The target, a bacterial MOSC domain-containing protein: MNTETAAFVSAFATRAECDAALPYILDAPKDDVAIETLCFRPGYGERSFPERIQLSVARGIEGERWGVAPWLKLADGSGDPRIQVSILPKRIMDLCWRDRVNTPHPGDTMVADIDVTEDNMPVGTRLQIGSAVIEVSDKFNTACIKWKERYGGKSLRWLNHRPYRPLRLRGILCRVVQDGEIRATDRIRKQA

The starting design, a 64-residue minibinder: LFDDEKYTPAERRALSRKLALKAAARAAAGGGDDDDDDDDDDFDISDFSPEDQARMQSDSDYYD

Modelled complex:
Amino acid sequence: MNTETAAFVSAFATRAECDAALPYILDAPKDDVAIETLCFRPGYGERSFPERIQLSVARGIEGERWGVAPWLKLADGSGDPRIQVSILPKRIMDLCWRDRVNTPHPGDTMVADIDVTEDNMPVGTRLQIGSAVIEVSDKFNTACIKWKERYGGKSLRWLNHRPYRPLRLRGILCRVVQDGEIRATDRIRKQA
Amino acid sequence: LFDDEKYTPAERRALSRKLALKAAARAAAGGGDDDDDDDDDDFDISDFSPEDQARMQSDSDYYD
């Protein structure tokens, strides 16, 4: 990638662009959507995009970083199940991920064009995806310093703006409640 | 205004949507010409829980 190309696409999203996108973001589909991207993190800093992943209640995504090096742990040192699986709204990713040549994918398990707000998916909402079921946890997904480095500090601050917390702009974190397989061709569906 | 104790969860969700739409209208009306790009290094982490502040400052890999 040359410097001219990077400069052409390197402008980070501004606060005004983020705010202006809010009506569009909030208009996302509410249920039964395709998976845009299925992501697997085989090691530190790595991304792969497999056709399928295996989920278990006990181990989260089999072989994924949660099982090896979870960023949030229970008192006994084991991974906190509230963070086993994540979903990033596509409309947020498209707004913020401007330099796709020089910065990595955000690393979320799934990207999908779906409304993950508290209105649509209160804590405890269960989602059927392939043969697996996941449950929206009470762990708020904050954007971290890596987001600032890759996608800019203005969107980092915006994603974490406390008045917008119920909108869950950074996406949701879920626990596995039924073992199963998710394929990249599966759909995300709310359980009744 | 965003204190969970002050509002019920339903009221907080409704207020968040109202504030979001108001901010979007303001941005569309030209309030979005923006020196904001220069301010992001002074990000005020006090808006986050102590747990979230610790993670945001940690070397541990949130989404490495």

The binder's first helix lay across target Leu22, Pro23, Pro163 and Pro166 and reached the acidic Asp119. Its long, acidic loop passed target Lys154 and Arg157, and its second helix met target Trp71, Lys139 and Thr142. All structures and binding effects here were computed, not measured. Each mutant was built on the incumbent, the best design up to that point.

## Mutant 1: positions 12, 39, 56

Against the target, p.Arg12Tyr/p.Asp39Glu/p.Met56Phe was predicted to perform better than the starting design. Binder Tyr12 kept arginine's contact with target Pro166, added Pro163 and hydrogen-bonded to the Arg162 backbone. Phe56 settled against target Thr142 and Cys144, where methionine had only grazed the surface, while position 39 stayed peripheral. The two rings plausibly supplied the gain, and all three substitutions were carried forward.

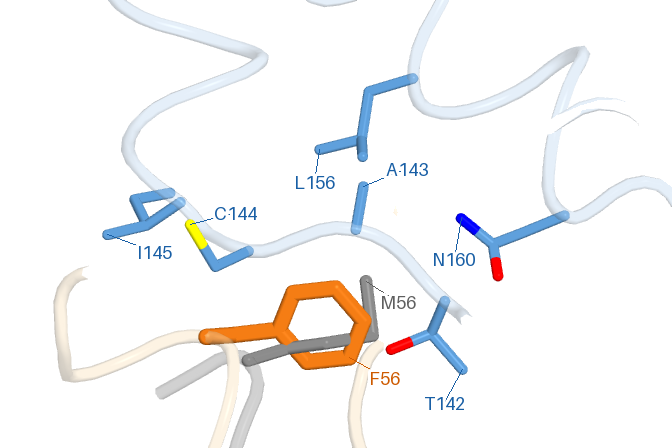
The p.Met56Phe site, with the old side chain gray, the new one orange and target residues, including Thr142 and Cys144, blue. These views use one predicted model apiece and draw its polar contacts as dashes; the discussion ignores those that don't recur across predictions.

## Mutant 2: positions 52, 56

According to the structural model, p.Asp52Glu/p.Phe56Tyr left binding about the same. Binder position 52 traded a salt bridge with target Lys139 for one with Arg165. The ring at 56 left target Thr142 and picked up Ile145 and Leu156. These exchanges may have balanced out, and the incumbent stayed.

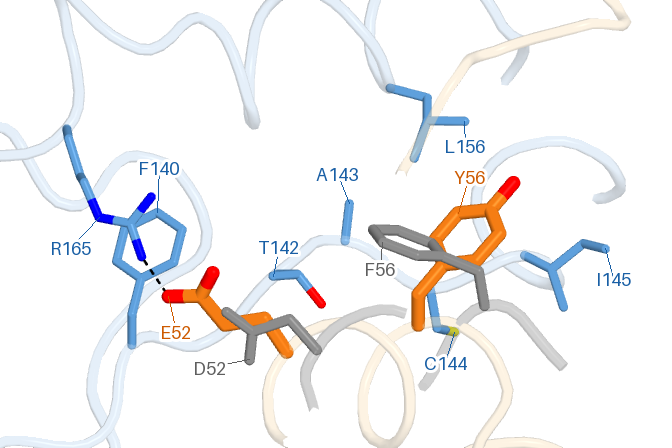
Substitutions p.Asp52Glu/p.Phe56Tyr beside target Thr142, Ile145 and Arg165.

## Mutant 3: positions 2, 17, 42, 43

Think of p.Phe2Tyr/p.Arg17Lys/p.Asp42Glu/p.Phe43Asp as a predicted downgrade to binding. Binder Arg17 had bonded to target Asp115, Thr117 and Asp119; lysine, shorter and lacking arginine's forked tip, kept none of those bonds. Asp43 formed salt bridges with target Lys148 and Arg157 but gave up phenylalanine's packing against Leu156 and Asn160. Either loss could have outweighed the new bridges.

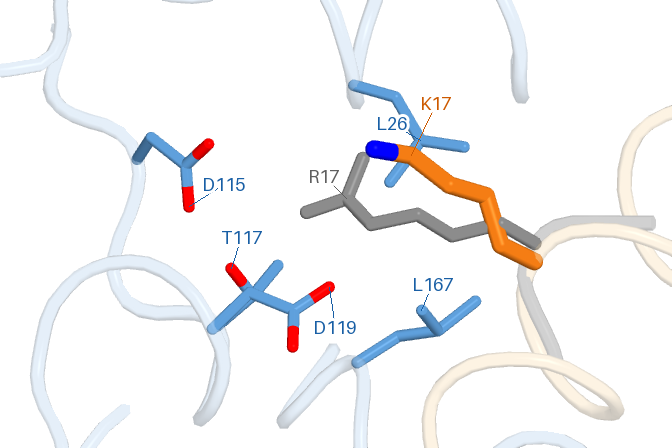
Substitution p.Arg17Lys near target Asp115, Thr117 and Asp119.

## Mutant 4: positions 41, 55

The modelled complex bearing p.Asp41Arg/p.Arg55Gln was likely tighter than the incumbent's. Like arginine, binder Gln55 touched target Trp71 and Thr142, but it also hydrogen-bonded to Lys139 and the Phe140 backbone. A neutral amide may suit that lysine's neighborhood better than a positive charge. Arg41 replaced a salt bridge to target Arg157 with packing between like charges, hardly an obvious benefit. Both substitutions were kept.

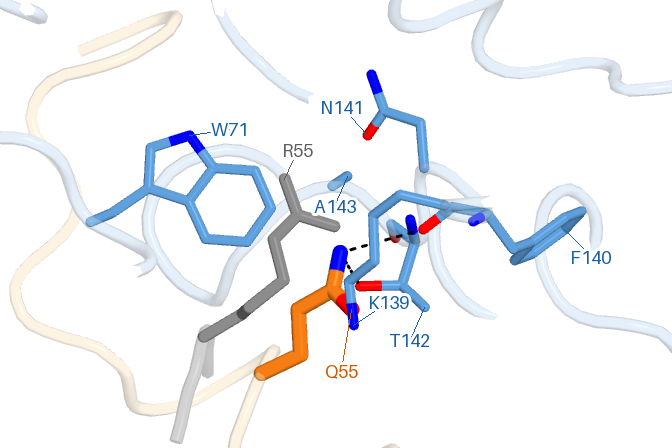
Substitution p.Arg55Gln among target Trp71, Lys139, Phe140 and Thr142.

## Mutant 5: positions 20, 24

The p.Ala20Gln/p.Ala24Asp mutant was predicted to perform far worse against the target than the incumbent. The two alanines had rested on target Leu22 and Pro23. Larger, polar side chains may fit that close, hydrophobic surface poorly, but the mutant could not be placed reliably, so its contacts were unknown.

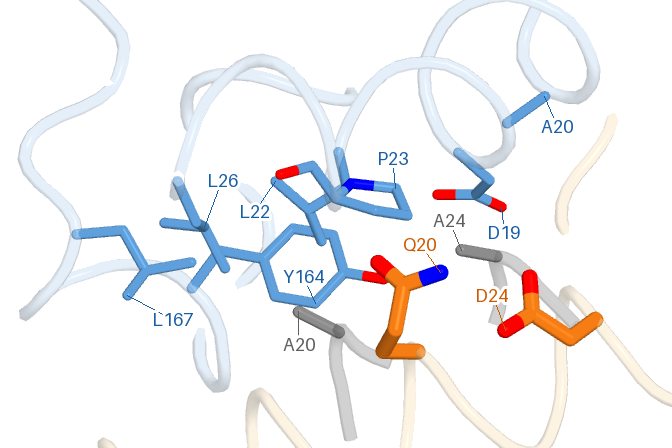
The sites of p.Ala20Gln/p.Ala24Asp with target Leu22 and Pro23.

## Mutant 6: positions 13, 20

In the structural model, p.Arg13Leu/p.Ala20Ile sharply decreased binding. Binder Leu13 still touched target Pro166 but lost arginine's contact with Glu118 and salt bridge to Asp119. Ile20 met target Tyr164 and Leu167 instead of Leu22. Lost charge pairing, added bulk or both may have shifted the helix.

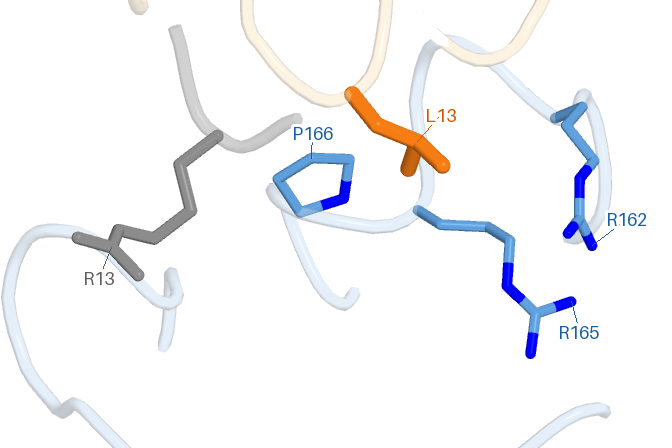
Substitution p.Arg13Leu near target Arg165 and Pro166, with the old binder laid onto the new pose.

## Mutant 7: positions 2, 39, 42, 59

Consider p.Phe2Tyr/p.Glu39Tyr/p.Asp42Tyr/p.Asp59Tyr a large downgrade to predicted binding. Three tyrosines found new packing, notably binder Tyr59 against target Trp71 and its neighbors. However, Tyr2 largely lost phenylalanine's hold on target Arg162 and Pro163, and Tyr42 dropped a hydrogen bond to the target's Lys154 backbone. Extra packing did not ensure a better design, and no single culprit could be identified.

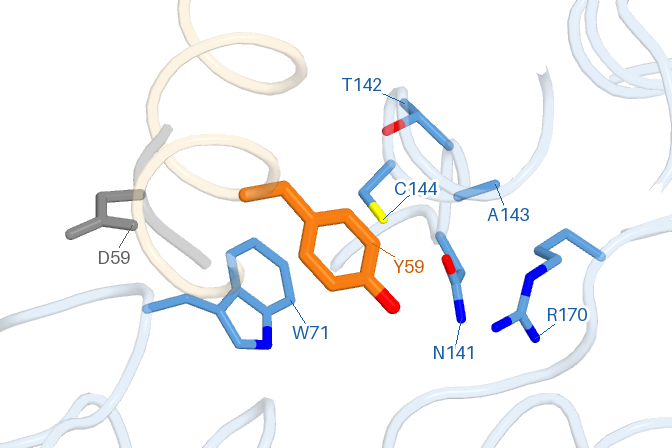
Substitution p.Asp59Tyr near target Trp71, Asn141 and Cys144, with the old binder laid onto the new pose.

## Mutant 8: positions 19, 48, 58, 59

With p.Leu19Phe/p.Phe48Tyr/p.Ser58Ala/p.Asp59Gln, the complex was expected to be tighter than the incumbent's. Binder Ser58 and Asp59 had only brushed target Trp71, whereas Ala58 and Gln59 both packed against it. Gln59 also hydrogen-bonded to target Asn141 and Thr142, perhaps helped by its longer reach. Positions 19 and 48 kept their partners, suggesting that the gain came from the second helix. All four substitutions went forward.

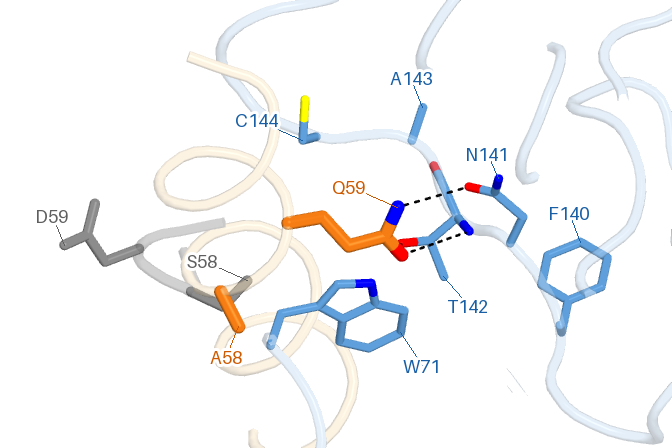
Substitutions p.Ser58Ala/p.Asp59Gln near target Trp71, Asn141 and Thr142, with the old binder laid onto the new pose.

## Mutant 9: positions 21, 27, 43, 64

Against the target, p.Leu21Ile/p.Ala27Thr/p.Phe43Ala/p.Asp64Glu fared far worse than the incumbent in the predictions. Without its ring, binder position 43 gained backbone hydrogen bonds but stopped packing against target Ile145 and Lys148, a plausible cost. Glu64 paired with target Lys146 instead of Arg65, and the binder's N-terminus lost contacts with target Arg162 and Pro163, so the damage may have been shared.

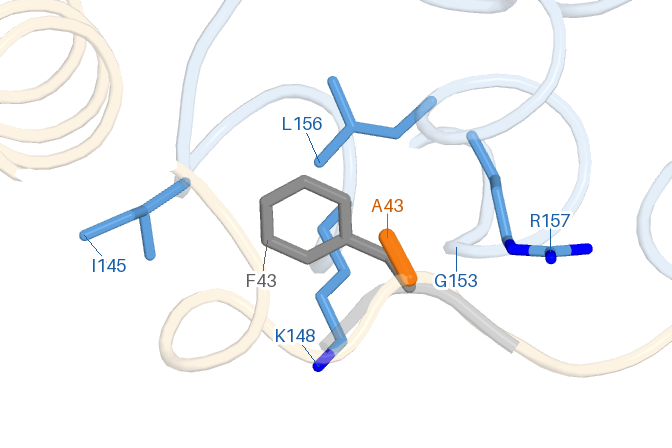
Substitution p.Phe43Ala among target Ile145, Lys148, Leu156 and Arg157.

## Mutant 10: positions 17, 56

According to the model, p.Arg17Lys/p.Phe56Val greatly decreased binding. Binder Lys17 made no lasting contact where arginine had held target Thr117 and Asp119, again suggesting that charge alone was insufficient. The smaller Val56 kept target Ile145 and added Cys144, but lost Thr142 and Asn160.

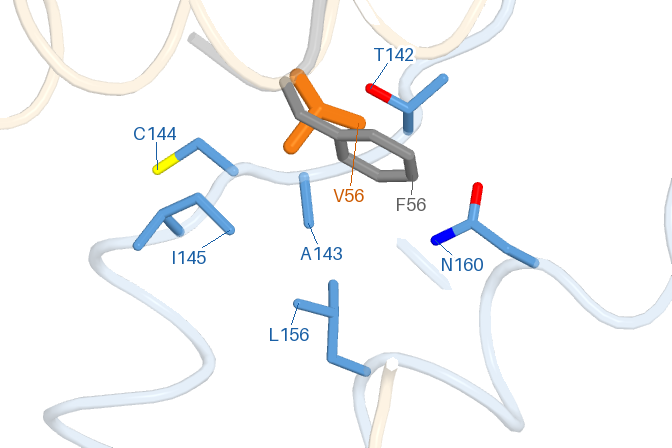
Substitution p.Phe56Val beside target Thr142, Cys144, Ile145 and Asn160.

## Mutant 11: positions 17, 23, 63

Think of p.Arg17Tyr/p.Ala23Leu/p.Tyr63Lys as a steep downgrade to computed binding. Binder Tyr17 lay against target Thr117 and Asp119 without arginine's hydrogen bond or salt bridge. Leu23 touched target Pro163 rather than Asp19. Lys63 met target Cys144 but lost tyrosine's packing against Arg41 and backbone bonds to Arg47 and Arg150; a positive charge may have been unwelcome among those arginines.

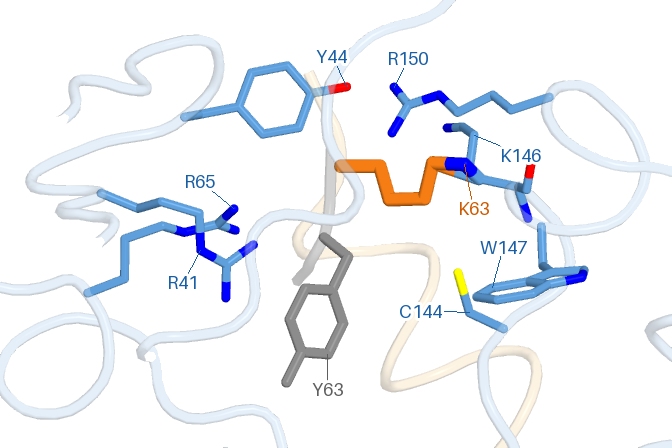
Substitution p.Tyr63Lys near target Arg41, Cys144 and Arg150.

## Mutant 12: positions 19, 48, 55, 56

The modelled complex bearing p.Phe19Leu/p.Tyr48Phe/p.Gln55Arg/p.Phe56Met was likely looser than the incumbent's. All four restored starting residues, and binder positions 19 and 48 again kept their partners. Arg55 replaced glutamine's hydrogen bonds with a positive charge close to target Lys139, while Met56 lost target Ile145 and Asn160. This supported the earlier readings of Gln55 and Phe56 without separating them.

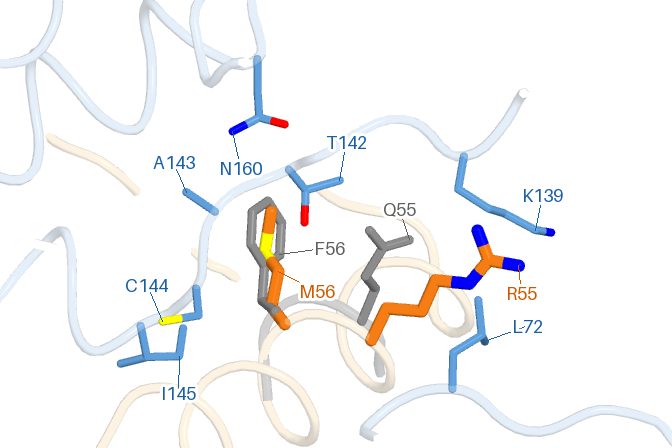
Substitutions p.Gln55Arg/p.Phe56Met beside target Lys139, Thr142 and Ile145.

## Mutant 13: positions 2, 56, 60, 62

The p.Phe2Tyr/p.Phe56Leu/p.Ser60Glu/p.Tyr62Phe mutant was predicted to perform far worse than the incumbent. Binder Tyr62 had hydrogen-bonded to the target's Trp66 backbone and nestled among Arg41, Arg65, Ala69, Pro70 and Trp71. Phe62 packed only against target Trp71, so the hydroxyl may have anchored the ring. Glu60 gained a salt bridge to target Lys146, while weaker contact at position 2 and the lost ring at 56 could also have hurt.

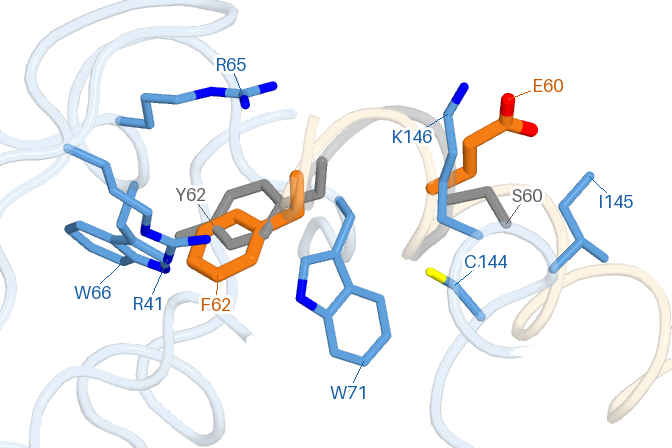
Substitutions p.Ser60Glu/p.Tyr62Phe with target Trp66, Trp71 and Lys146.

## Mutant 14: positions 19, 62, 63

The structural model indicated that p.Phe19Ile/p.Tyr62Met/p.Tyr63Thr decreased binding. Binder Met62 retained only target Trp71, and Thr63 merely skimmed target Arg41, Arg47 and Cys144. Removing both broad rings probably mattered, although position 19 also moved from target Pro163 to Asp19 and Leu22.

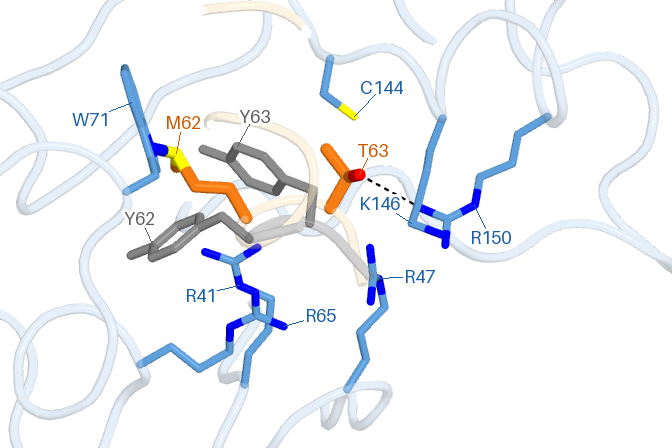
Substitutions p.Tyr62Met/p.Tyr63Thr near target Arg41, Arg47 and Trp71.

## Mutant 15: positions 13, 21, 42, 48

Read p.Arg13Leu/p.Leu21Asn/p.Asp42His/p.Tyr48Ser as a large predicted downgrade to binding. It removed binder Arg13, which had paired with target Asp119, and Tyr48, which had leaned on target Asn160. No dependable binding arrangement emerged, so new contacts could not explain the result, although both mutants containing Leu13 fared very poorly.

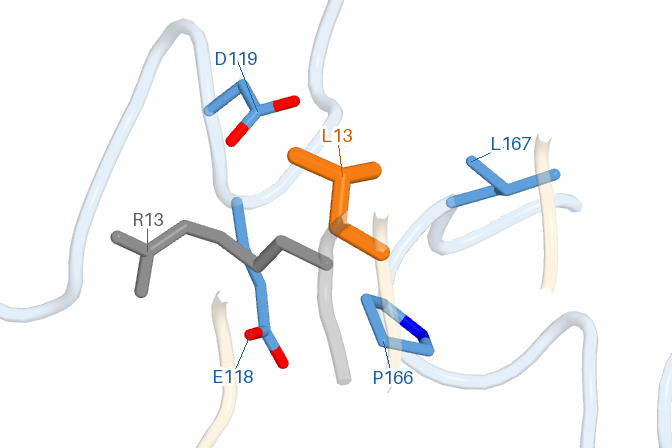
Substitution p.Arg13Leu near target Glu118, Asp119 and Pro166, with the mutant laid onto the incumbent's pose.

## The resulting design

The best design overall was mutant 8: LFDDEKYTPAEYRALSRKFALKAAARAAAGGGDDDDDDEDRDFDISDYSPEDQAQFQAQSDYYD

It combined the substitutions of mutants 1, 4 and 8. It was predicted to bind far better than the starting design, with a confidently modelled interface.

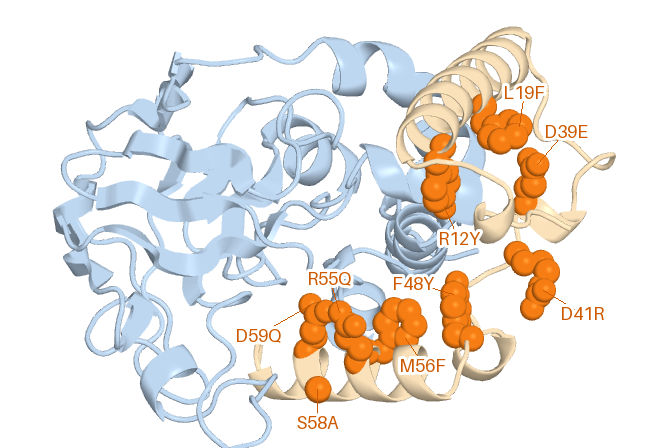
The whole final complex, with the target pale blue, the binder pale orange and side chains that differ from the start as orange spheres.

## What this target wants

Because substitutions always came in groups, each position's role remained an inference. On the binder's first helix, the predictions favored arginines at 13 and 17 facing target Asp119, tyrosine at 12 over target Pro163 and Pro166, and small alanines at 20 and 24. In the loops, they favored phenylalanines at 2 and 43 for packing.

On the second helix, they favored neutral, hydrogen-bonding glutamines at 55 and 59 along target Lys139 to Thr142, with alanine at 58 against target Trp71. Position 56 did best as an aromatic, with tyrosine apparently tolerated in place of phenylalanine. Tyrosines at 62 and 63 engaged the surface around target Arg41.

The predictions argued against replacing either key arginine, even with lysine at 17, against enlarging the first helix's contacting alanines, and against stripping the interface rings or placing positive charge at 55 or 63.